# Substitutions in a minibinder against a DUF4352 protein

The starting design was a 63-residue minibinder, modelled lying along the strands of a DUF4352 domain-containing protein from Halobacterium salinarum.

Target sequence: MEYRTAIGSFSEAADGYEYAIVDITTANSTDQEISVSSLLQMECKDGRGFSYSGSLTAMSQLDQAYPQGSSLGPGEERRGKVPYEIPTDAEPLYWMFEFSVLVNGYKTFWQLR

Starting binder sequence: QPSRYFFQILSNDDKSAEVIGKDENGNEIDVDVKVEDGYLELSFDDPPYDRQIIRLPLIKISQ

In silico complex, binder last:
Amino acid sequence: MEYRTAIGSFSEAADGYEYAIVDITTANSTDQEISVSSLLQMECKDGRGFSYSGSLTAMSQLDQAYPQGSSLGPGEERRGKVPYEIPTDAEPLYWMFEFSVLVNGYKTFWQLR
Amino acid sequence: QPSRYFFQILSNDDKSAEVIGKDENGNEIDVDVKVEDGYLELSFDDPPYDRQIIRLPLIKISQ
């Protein structure tokens, strides 16, 4: 995990906030094309239940940002970083991935801190 | 409508995963977990429906 107060010249976290930078690898081991979207399927959530979307402006200024694109072909792997502006006192902090964007189905999550 | 389920990944690698499954109310459910050929398979009961088997892309995050 990496935490920063600023990313590039145009993304400074608000007072009392920081960027949590998550390095994410998604692999499609199936024989079908799948959709993976950092905007639609990925978020941070804190122990109070508040959700935080990835910062597009900060992401555009990151080296090795998670690639934008919906399609991940068979046997392909996608790796990159997504920055989340979160309160510095957010604990526990979780990263969540949702496998269905049309129906609230299956969510997986990891505890970051 | 299918119930909402949440799966906490406590750890995972290319061969195994440690997972806690929860229903939409936060109650823990029994989940059978297998990692196979780069995907995560989760099996669990979903009454009144048939037992569910889902296969998810393997996801890794840096912690």

In the binder's first strand, F7 and I9 made backbone hydrogen bonds along target K107 to F109. Binder F7, F44 and I54 gathered around target Y106, while binder L56 and P57 covered target F99. The binder's C-terminal tail paired with target D23 and T25, resting its I59 and I61 on a hydrophobic patch that included target W95 and W110.

All structures and effects described here are a model's predictions, plausible but unverified by experiment. Each round altered the best binder so far, called the parent sequence.

## Round 1: I9Y, F44M and I54W

For the variant with I9Y, F44M and I54W, much weaker binding was expected than for the parent sequence. Binder I9 had touched target T108 and W110, and the other two positions had met target Y106. The variant could not be placed reliably. Larger rings may have crowded the interface, but no substitution could be singled out.

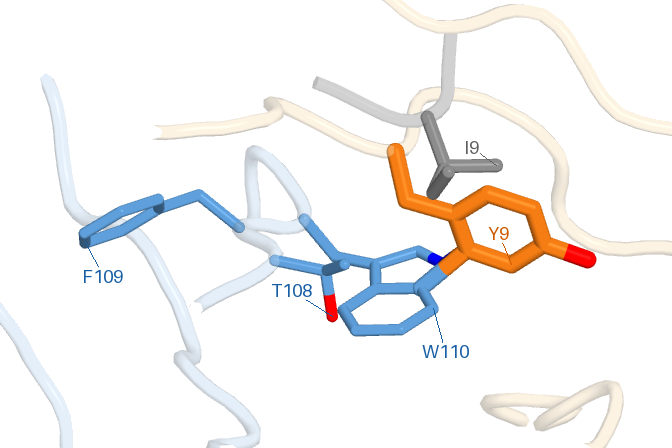
Binder I9Y beside target T108, F109 and W110, with the old side chain gray, the new one orange and the target's residues blue. Each close-up shows one of several predicted models, with close polar atoms joined by dashes; the text counts only contacts that most of the models share.

## Round 2: Y5W, F7I and Q63H

Had Y5W, F7I and Q63H been adopted, the target would have been held far more weakly, by prediction. Binder Y5 had grazed target Y106 and K107, F7 had lain against Y106, and Q63 had hydrogen-bonded to the target Q111 backbone. No dependable complex emerged, though losing the aromatic ring at position 7 was a plausible cost.

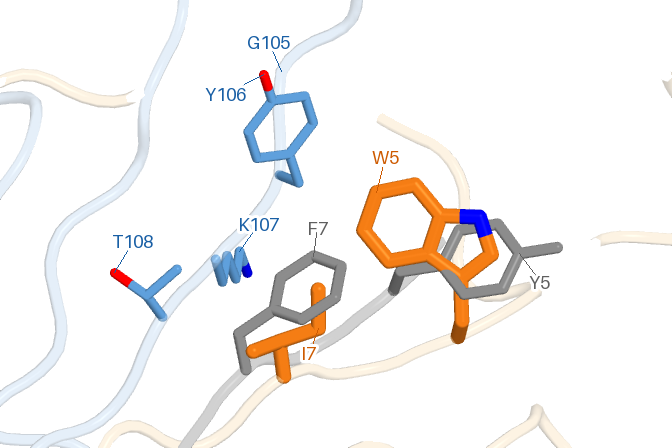
Binder F7I and Y5W near target G105 to T108.

## Round 3: Q8F and K60R

The model estimated that Q8F with K60R diminished binding. Binder F8 kept the glutamine's contact with target F109 and added Y94. Binder R60 kept its backbone bond to target T25, leaned against that residue and formed a salt bridge with target E77. Elsewhere, binder Y39 and S62 gained contacts while P57 left target I34. These mostly added contacts did not explain the decline.

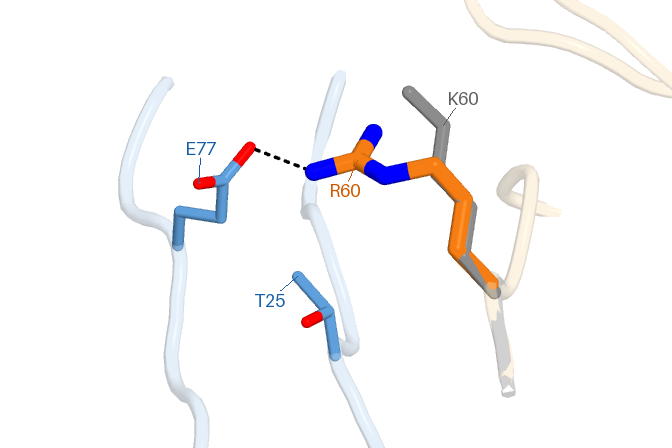
Binder K60R with target T25 and E77.

## Round 4: I59L and I61W

Predicted engagement of the target waned sharply with I59L and I61W. In the tail, I59 had nestled among target T26, W95, F97, F99 and W110, and I61 against V22, I24, W95 and W110. Both replacements were hydrophobic, yet the binder's position became uncertain, suggesting that shape or size mattered here too.

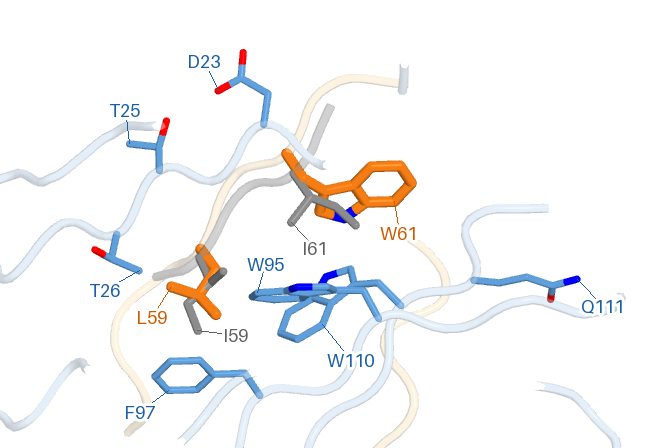
Binder I59L and I61W near target T26, W95, F97 and W110.

## Round 5: I59Q and I61N

The next variant, I59Q with I61N, was computed to be a far looser binder than the parent sequence. No credible binding mode replaced the isoleucines' contacts around target W95 and W110. Amides pay a price for leaving water, which a largely aromatic surface would probably not repay.

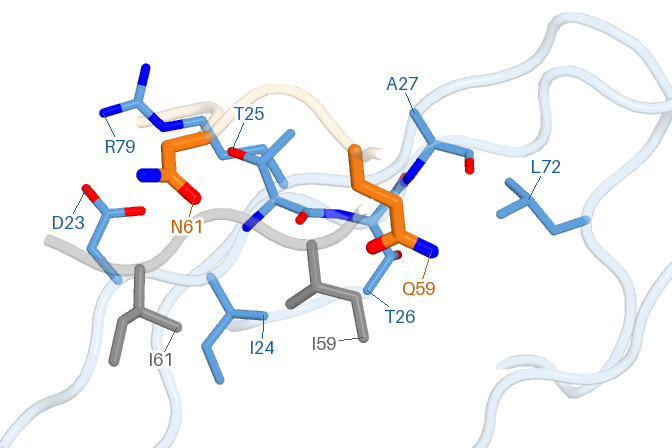
Binder I59Q and I61N, laid onto the parent's pose, near target D23 to A27.

## Round 6: S3R, F6Y and K60R

With S3R, F6Y and K60R, stronger binding was expected. Binder S3 had made no lasting contact, whereas the R3 backbone bonded to target N104 and G105, apparently extending the strand pairing. Binder Y6 added target F109 to the existing K107 contact, and R60 again reached target E77, although binder Q63 lost its bond to target Q111. Since K60R had also accompanied the decline in round 3, its own contribution was unclear. All three were carried into the new parent sequence.

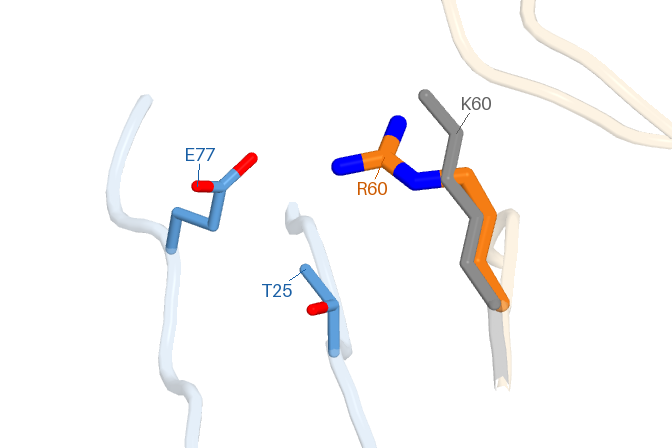
Binder K60R beside target T25 and E77.

## Round 7: Q1T, Y6V and I9Y

Adopting Q1T, Y6V and I9Y would have loosened the modelled hold on the target greatly. Binder T1 gave up a marginal contact with target N104, and V6 retained target F109 but lost K107. Binder Y9 preserved the isoleucine's contacts. Backbone bonds from binder R3 and Y5 to target G105 and K107 disappeared, so fraying of the paired strand may have been responsible.

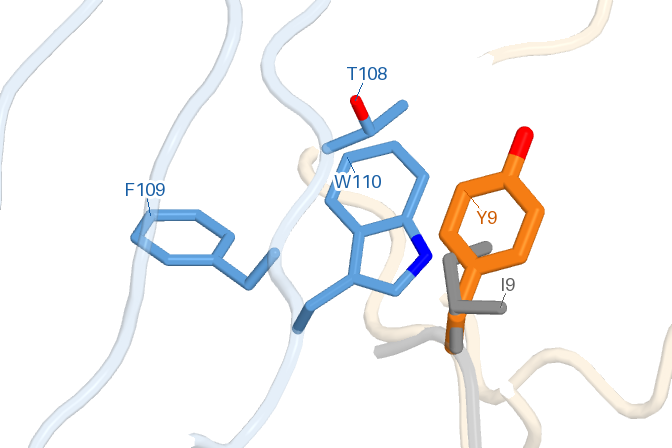
Binder I9Y against target T108, F109 and W110.

## Round 8: D37E, I54V and I61Q

D37E, I54V and I61Q were together estimated to diminish binding severely. Binder D37 had only brushed target S29, whereas I54 had contacted target Y106 and I61 the patch around target W95. The model found no trustworthy arrangement. As in round 5, an amide at position 61 seemed ill suited to that patch, although it was not tested alone.

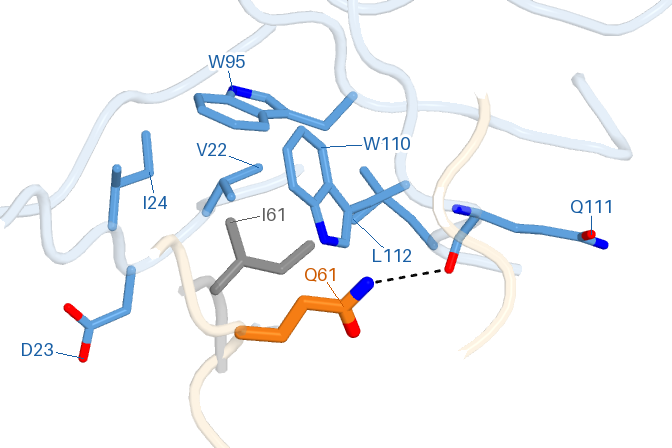
Binder I61Q near target V22, W95 and W110.

## Round 9: R3E and I9A

Computed engagement fell steeply for the variant with R3E and I9A. Binder R3 had bonded through its backbone to target N104 and G105, and I9 had covered target T108 and W110. The variant's placement was unresolved. Alanine would leave most of that surface uncovered, while the effect of reversing the charge at position 3 could not be separated.

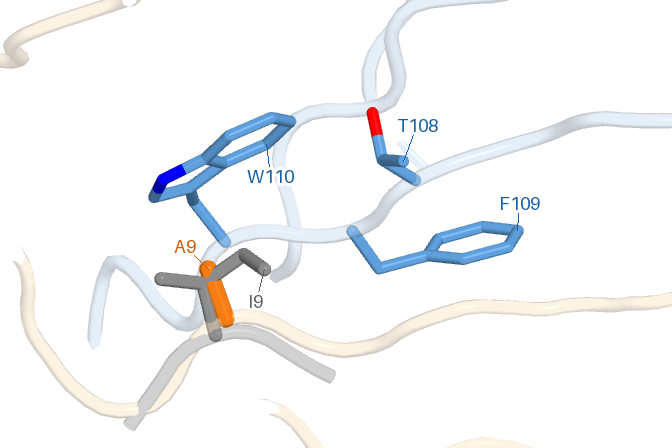
Binder I9A beside target T108, F109 and W110.

## Round 10: L56I, R60K and Q63M

Combining L56I, R60K and Q63M gave a much looser predicted binder. Binder L56 had rested on target F99, R60 had engaged target T25 and E77, and Q63 had skimmed target M1. No reliable complex formed. Because the starting design had docked with K60, lysine alone was an unconvincing explanation, and altered branching against F99 may have contributed.

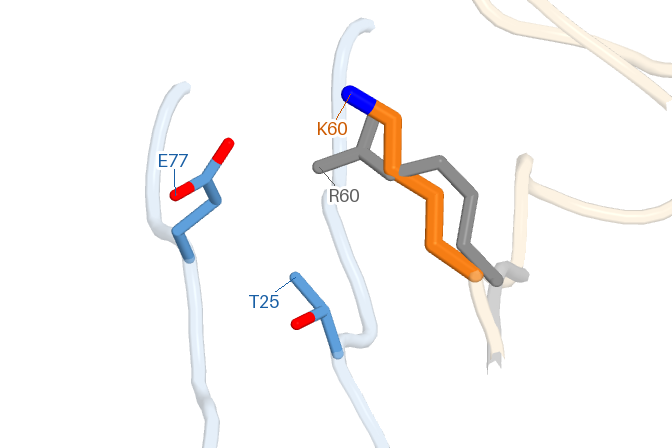
Binder R60K with target T25 and E77.

## Round 11: I54F and I61P

For I54F with I61P, far weaker binding was expected. The isoleucines had met target Y106 and the W95 patch, respectively, and the variant could not be positioned with confidence. Proline restricts the backbone and might have disturbed the neighbouring bonds to target D23 and T25, though the larger ring at position 54 could also have interfered.

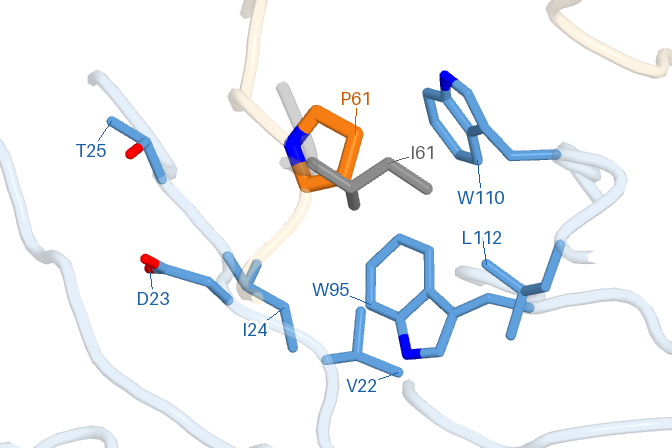
Binder I61P, laid onto the parent's pose, near target V22 to T25, W95 and W110.

## Round 12: R3K and I9V

Had R3K and I9V been adopted, the predicted grip would have been much weaker. Binder V9 kept its backbone bond to target F109 and its contact with W110, but no longer reached T108. Binder K3 made no persistent contact, and Y5 lost its backbone bonds to target G105 and K107. Even these conservative substitutions thus appeared to unzip the start of the strand.

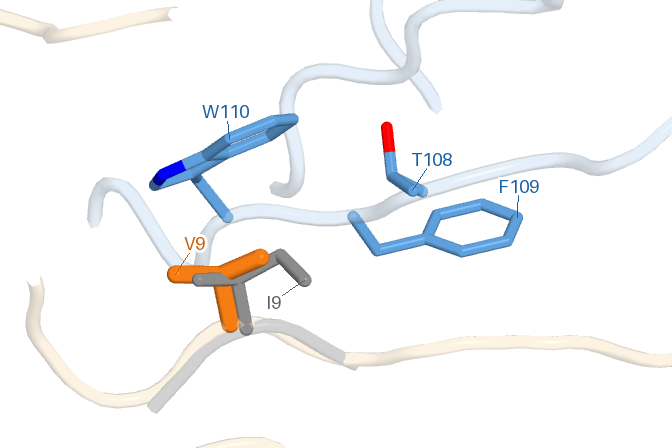
Binder I9V with target T108, F109 and W110.

## Round 13: Y5W and I61V

The model estimated that Y5W with I61V boosted binding. Binder W5 kept the tyrosine's backbone bonds and its contact with target Y106, and the broader ring also reached target N104. Binder V61 gave up target V22 but stayed against W95 and W110, while binder Q63 regained its bond to target Q111. A compact hydrophobic residue apparently sufficed at position 61, and Y5W now seemed less likely to have caused the loss in round 2. Both entered the parent sequence.

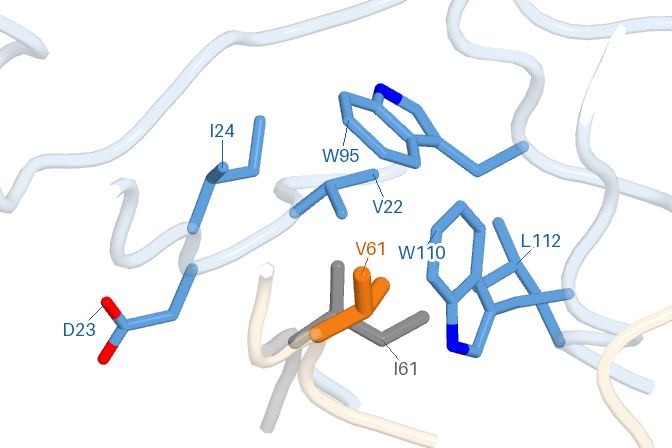
Binder I61V near target V22, W95 and W110.

## Round 14: R3Q, F44E and R60K

With R3Q, F44E and R60K, modelled engagement dropped markedly. Binder R3 had bonded to target G105 and R60 to target T25 and E77, while F44 by now scarcely met target Y106. The variant had no well-defined position. A charge in place of F44 may have destabilised the binder's own fold, but the contacts could not establish this.

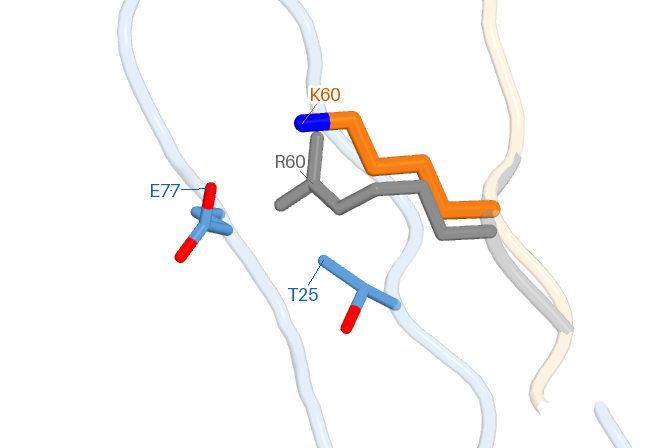
Binder R60K near target T25 and E77.

## Round 15: R4Q and S62E

The variant with R4Q and S62E was predicted to be a tighter binder than the parent sequence. Binder R4 had formed a salt bridge with target E98 but had also sat near the like-charged target K107. Neutral Q4 shed both interactions and settled against target G105. Binder E62 kept the backbone pairing with target D23 and, though it lost the serine's additional bond there, hydrogen-bonded to target T25 and touched R79. Relieved repulsion, glutamate's longer reach or both may have helped, and the pair was carried forward.

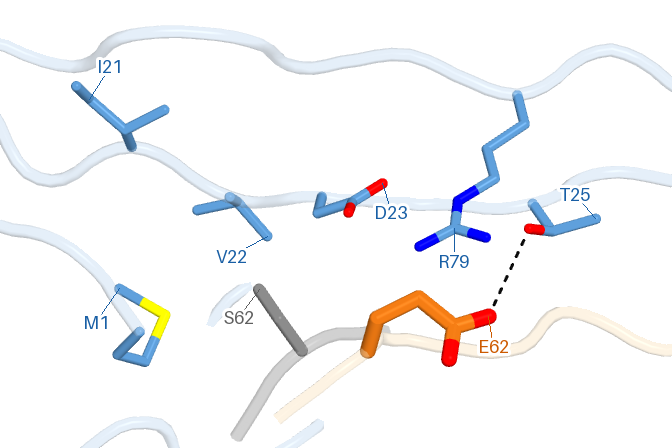
Binder S62E with target D23, T25 and R79.

## Round 16: I59K and R60K

For I59K with R60K, we expected a much weaker hold on the target. Binder I59 had occupied the hollow lined by target W95, F97, F99 and W110. Binder R60 still met target T25, although its salt bridge was absent in this parent. No convincing complex was obtained, plausibly because lysine at position 59 would bury an unpaired charge.

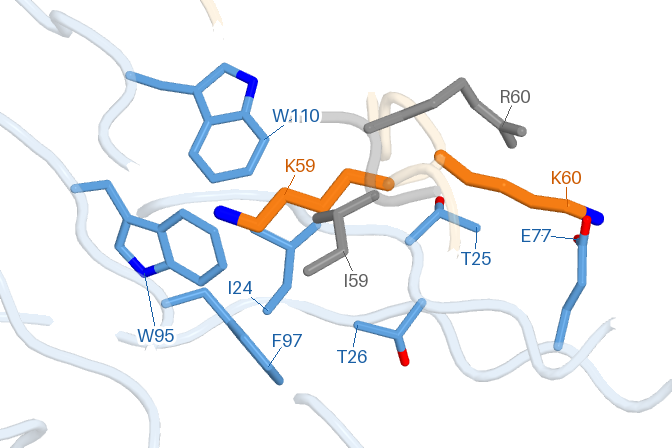
Binder I59K and R60K, laid onto the parent's pose, near target T25, E77, W95, F97 and W110.

## Round 17: P2S and W5Y

Adopting P2S and W5Y would have weakened predicted binding substantially, and the binder sat differently. Binder P2 had just grazed target V103, whereas S2 bonded to target E98 and touched G105 and K107. Binder Y5 still met target Y106, but its backbone partners moved from G105 and K107 to K107 and F109, implying a two-residue slip. Since earlier parents had held the original register with Y5, tyrosine alone was unlikely to explain this.

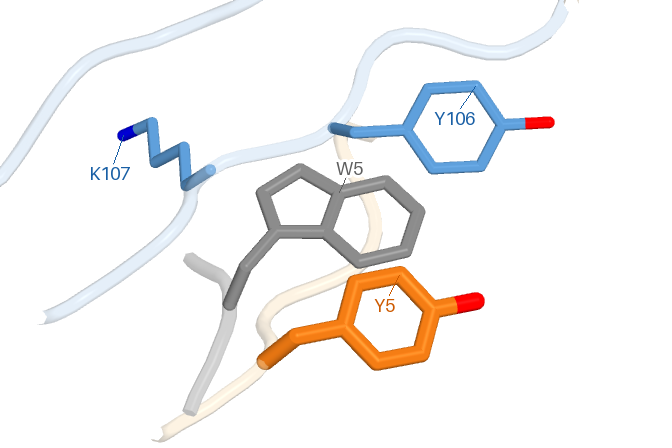
Binder W5Y near target Y106 and K107, with the old binder laid onto the new pose.

## Round 18: F7M and Q8M

F7M with Q8M was estimated to reduce binding greatly. Binder M7 preserved the backbone bonds to target K107 and F109 but lost the phenylalanine's contact with Y106, and binder Q52 lost its hydrogen bond to that tyrosine. Binder M8 pressed more closely on target Y94 and F109 than glutamine had. As in round 3, added hydrophobic contact there brought no net gain, and the exposure of Y106 seemed the likelier cost.

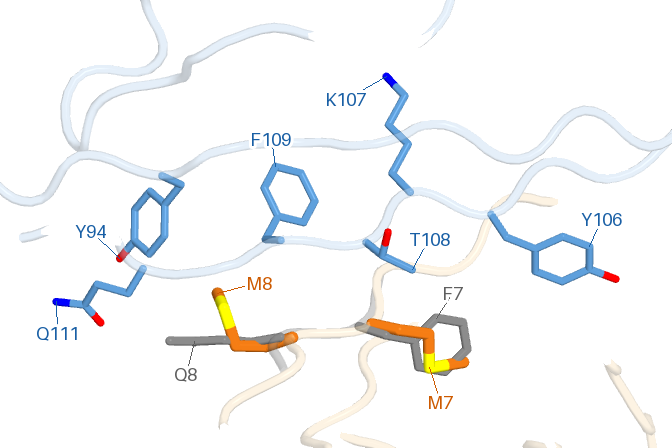
Binder F7M and Q8M with target Y94, Y106, K107 and F109.

## Round 19: R60K and V61R

Predicted engagement declined drastically with R60K and V61R. Binder R60 had lain along target T25, and V61 against target W95 and W110. The model could not settle on a placement. A long, charged arginine was probably a poor match for a site that had accommodated isoleucine and valine.

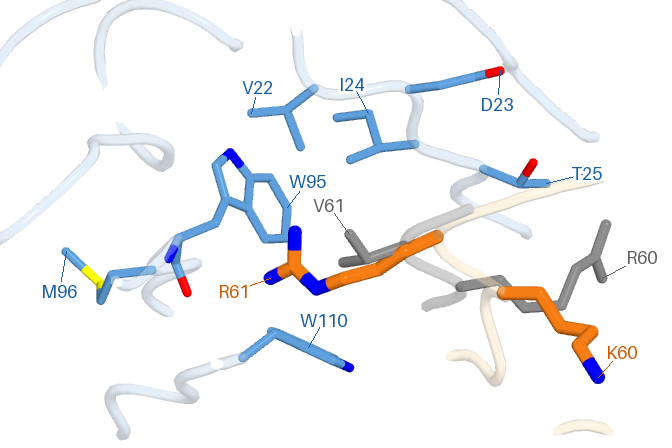
Binder V61R and R60K, laid onto the parent's pose, near target T25, W95 and W110.

## The resulting design

The best design was that of round 15, carrying S3R, R4Q, Y5W, F6Y, K60R, I61V and S62E. Its interface was modelled with confidence, and it was predicted to bind far better than the starting design.

Final binder sequence: QPRQWYFQILSNDDKSAEVIGKDENGNEIDVDVKVEDGYLELSFDDPPYDRQIIRLPLIRVEQ

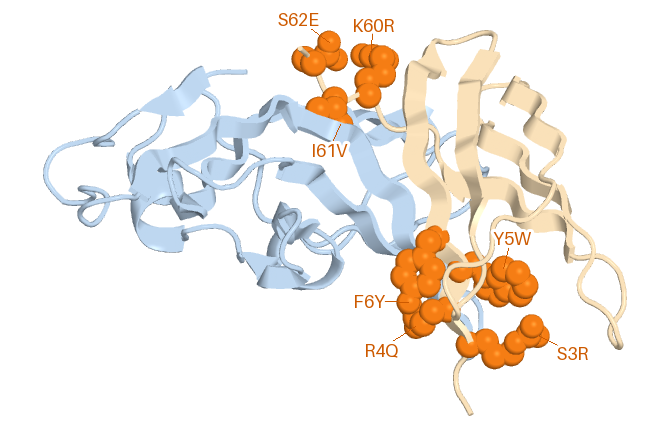
The whole final complex, with the target pale blue, the binder pale orange and the side chains that differ from the start as orange spheres.

## What the target asks of a binder

Because substitutions always came in groups, preferences at single positions remained inferences. The predictions favored a binder strand paired in register with target G105 to F109, with arginine at binder position 3, a neutral residue at 4, aromatic residues at 5 to 7 and isoleucine at 9. Target Y106 was best served by binder W5, F7, Q52 and I54, and target F99 by binder L56 and P57.

In the tail, they favored isoleucine at position 59 and a compact, branched hydrophobic residue at 61, covering target W95 and W110. These alternated with arginine at 60 and glutamate at 62, whose backbones paired with target T25 and D23. The changes to avoid, as modelled, were polar, charged or bulky residues or proline in that hydrophobic patch, loss of the ring at position 7, resizing of I9, and anything that frayed or shifted the paired strand.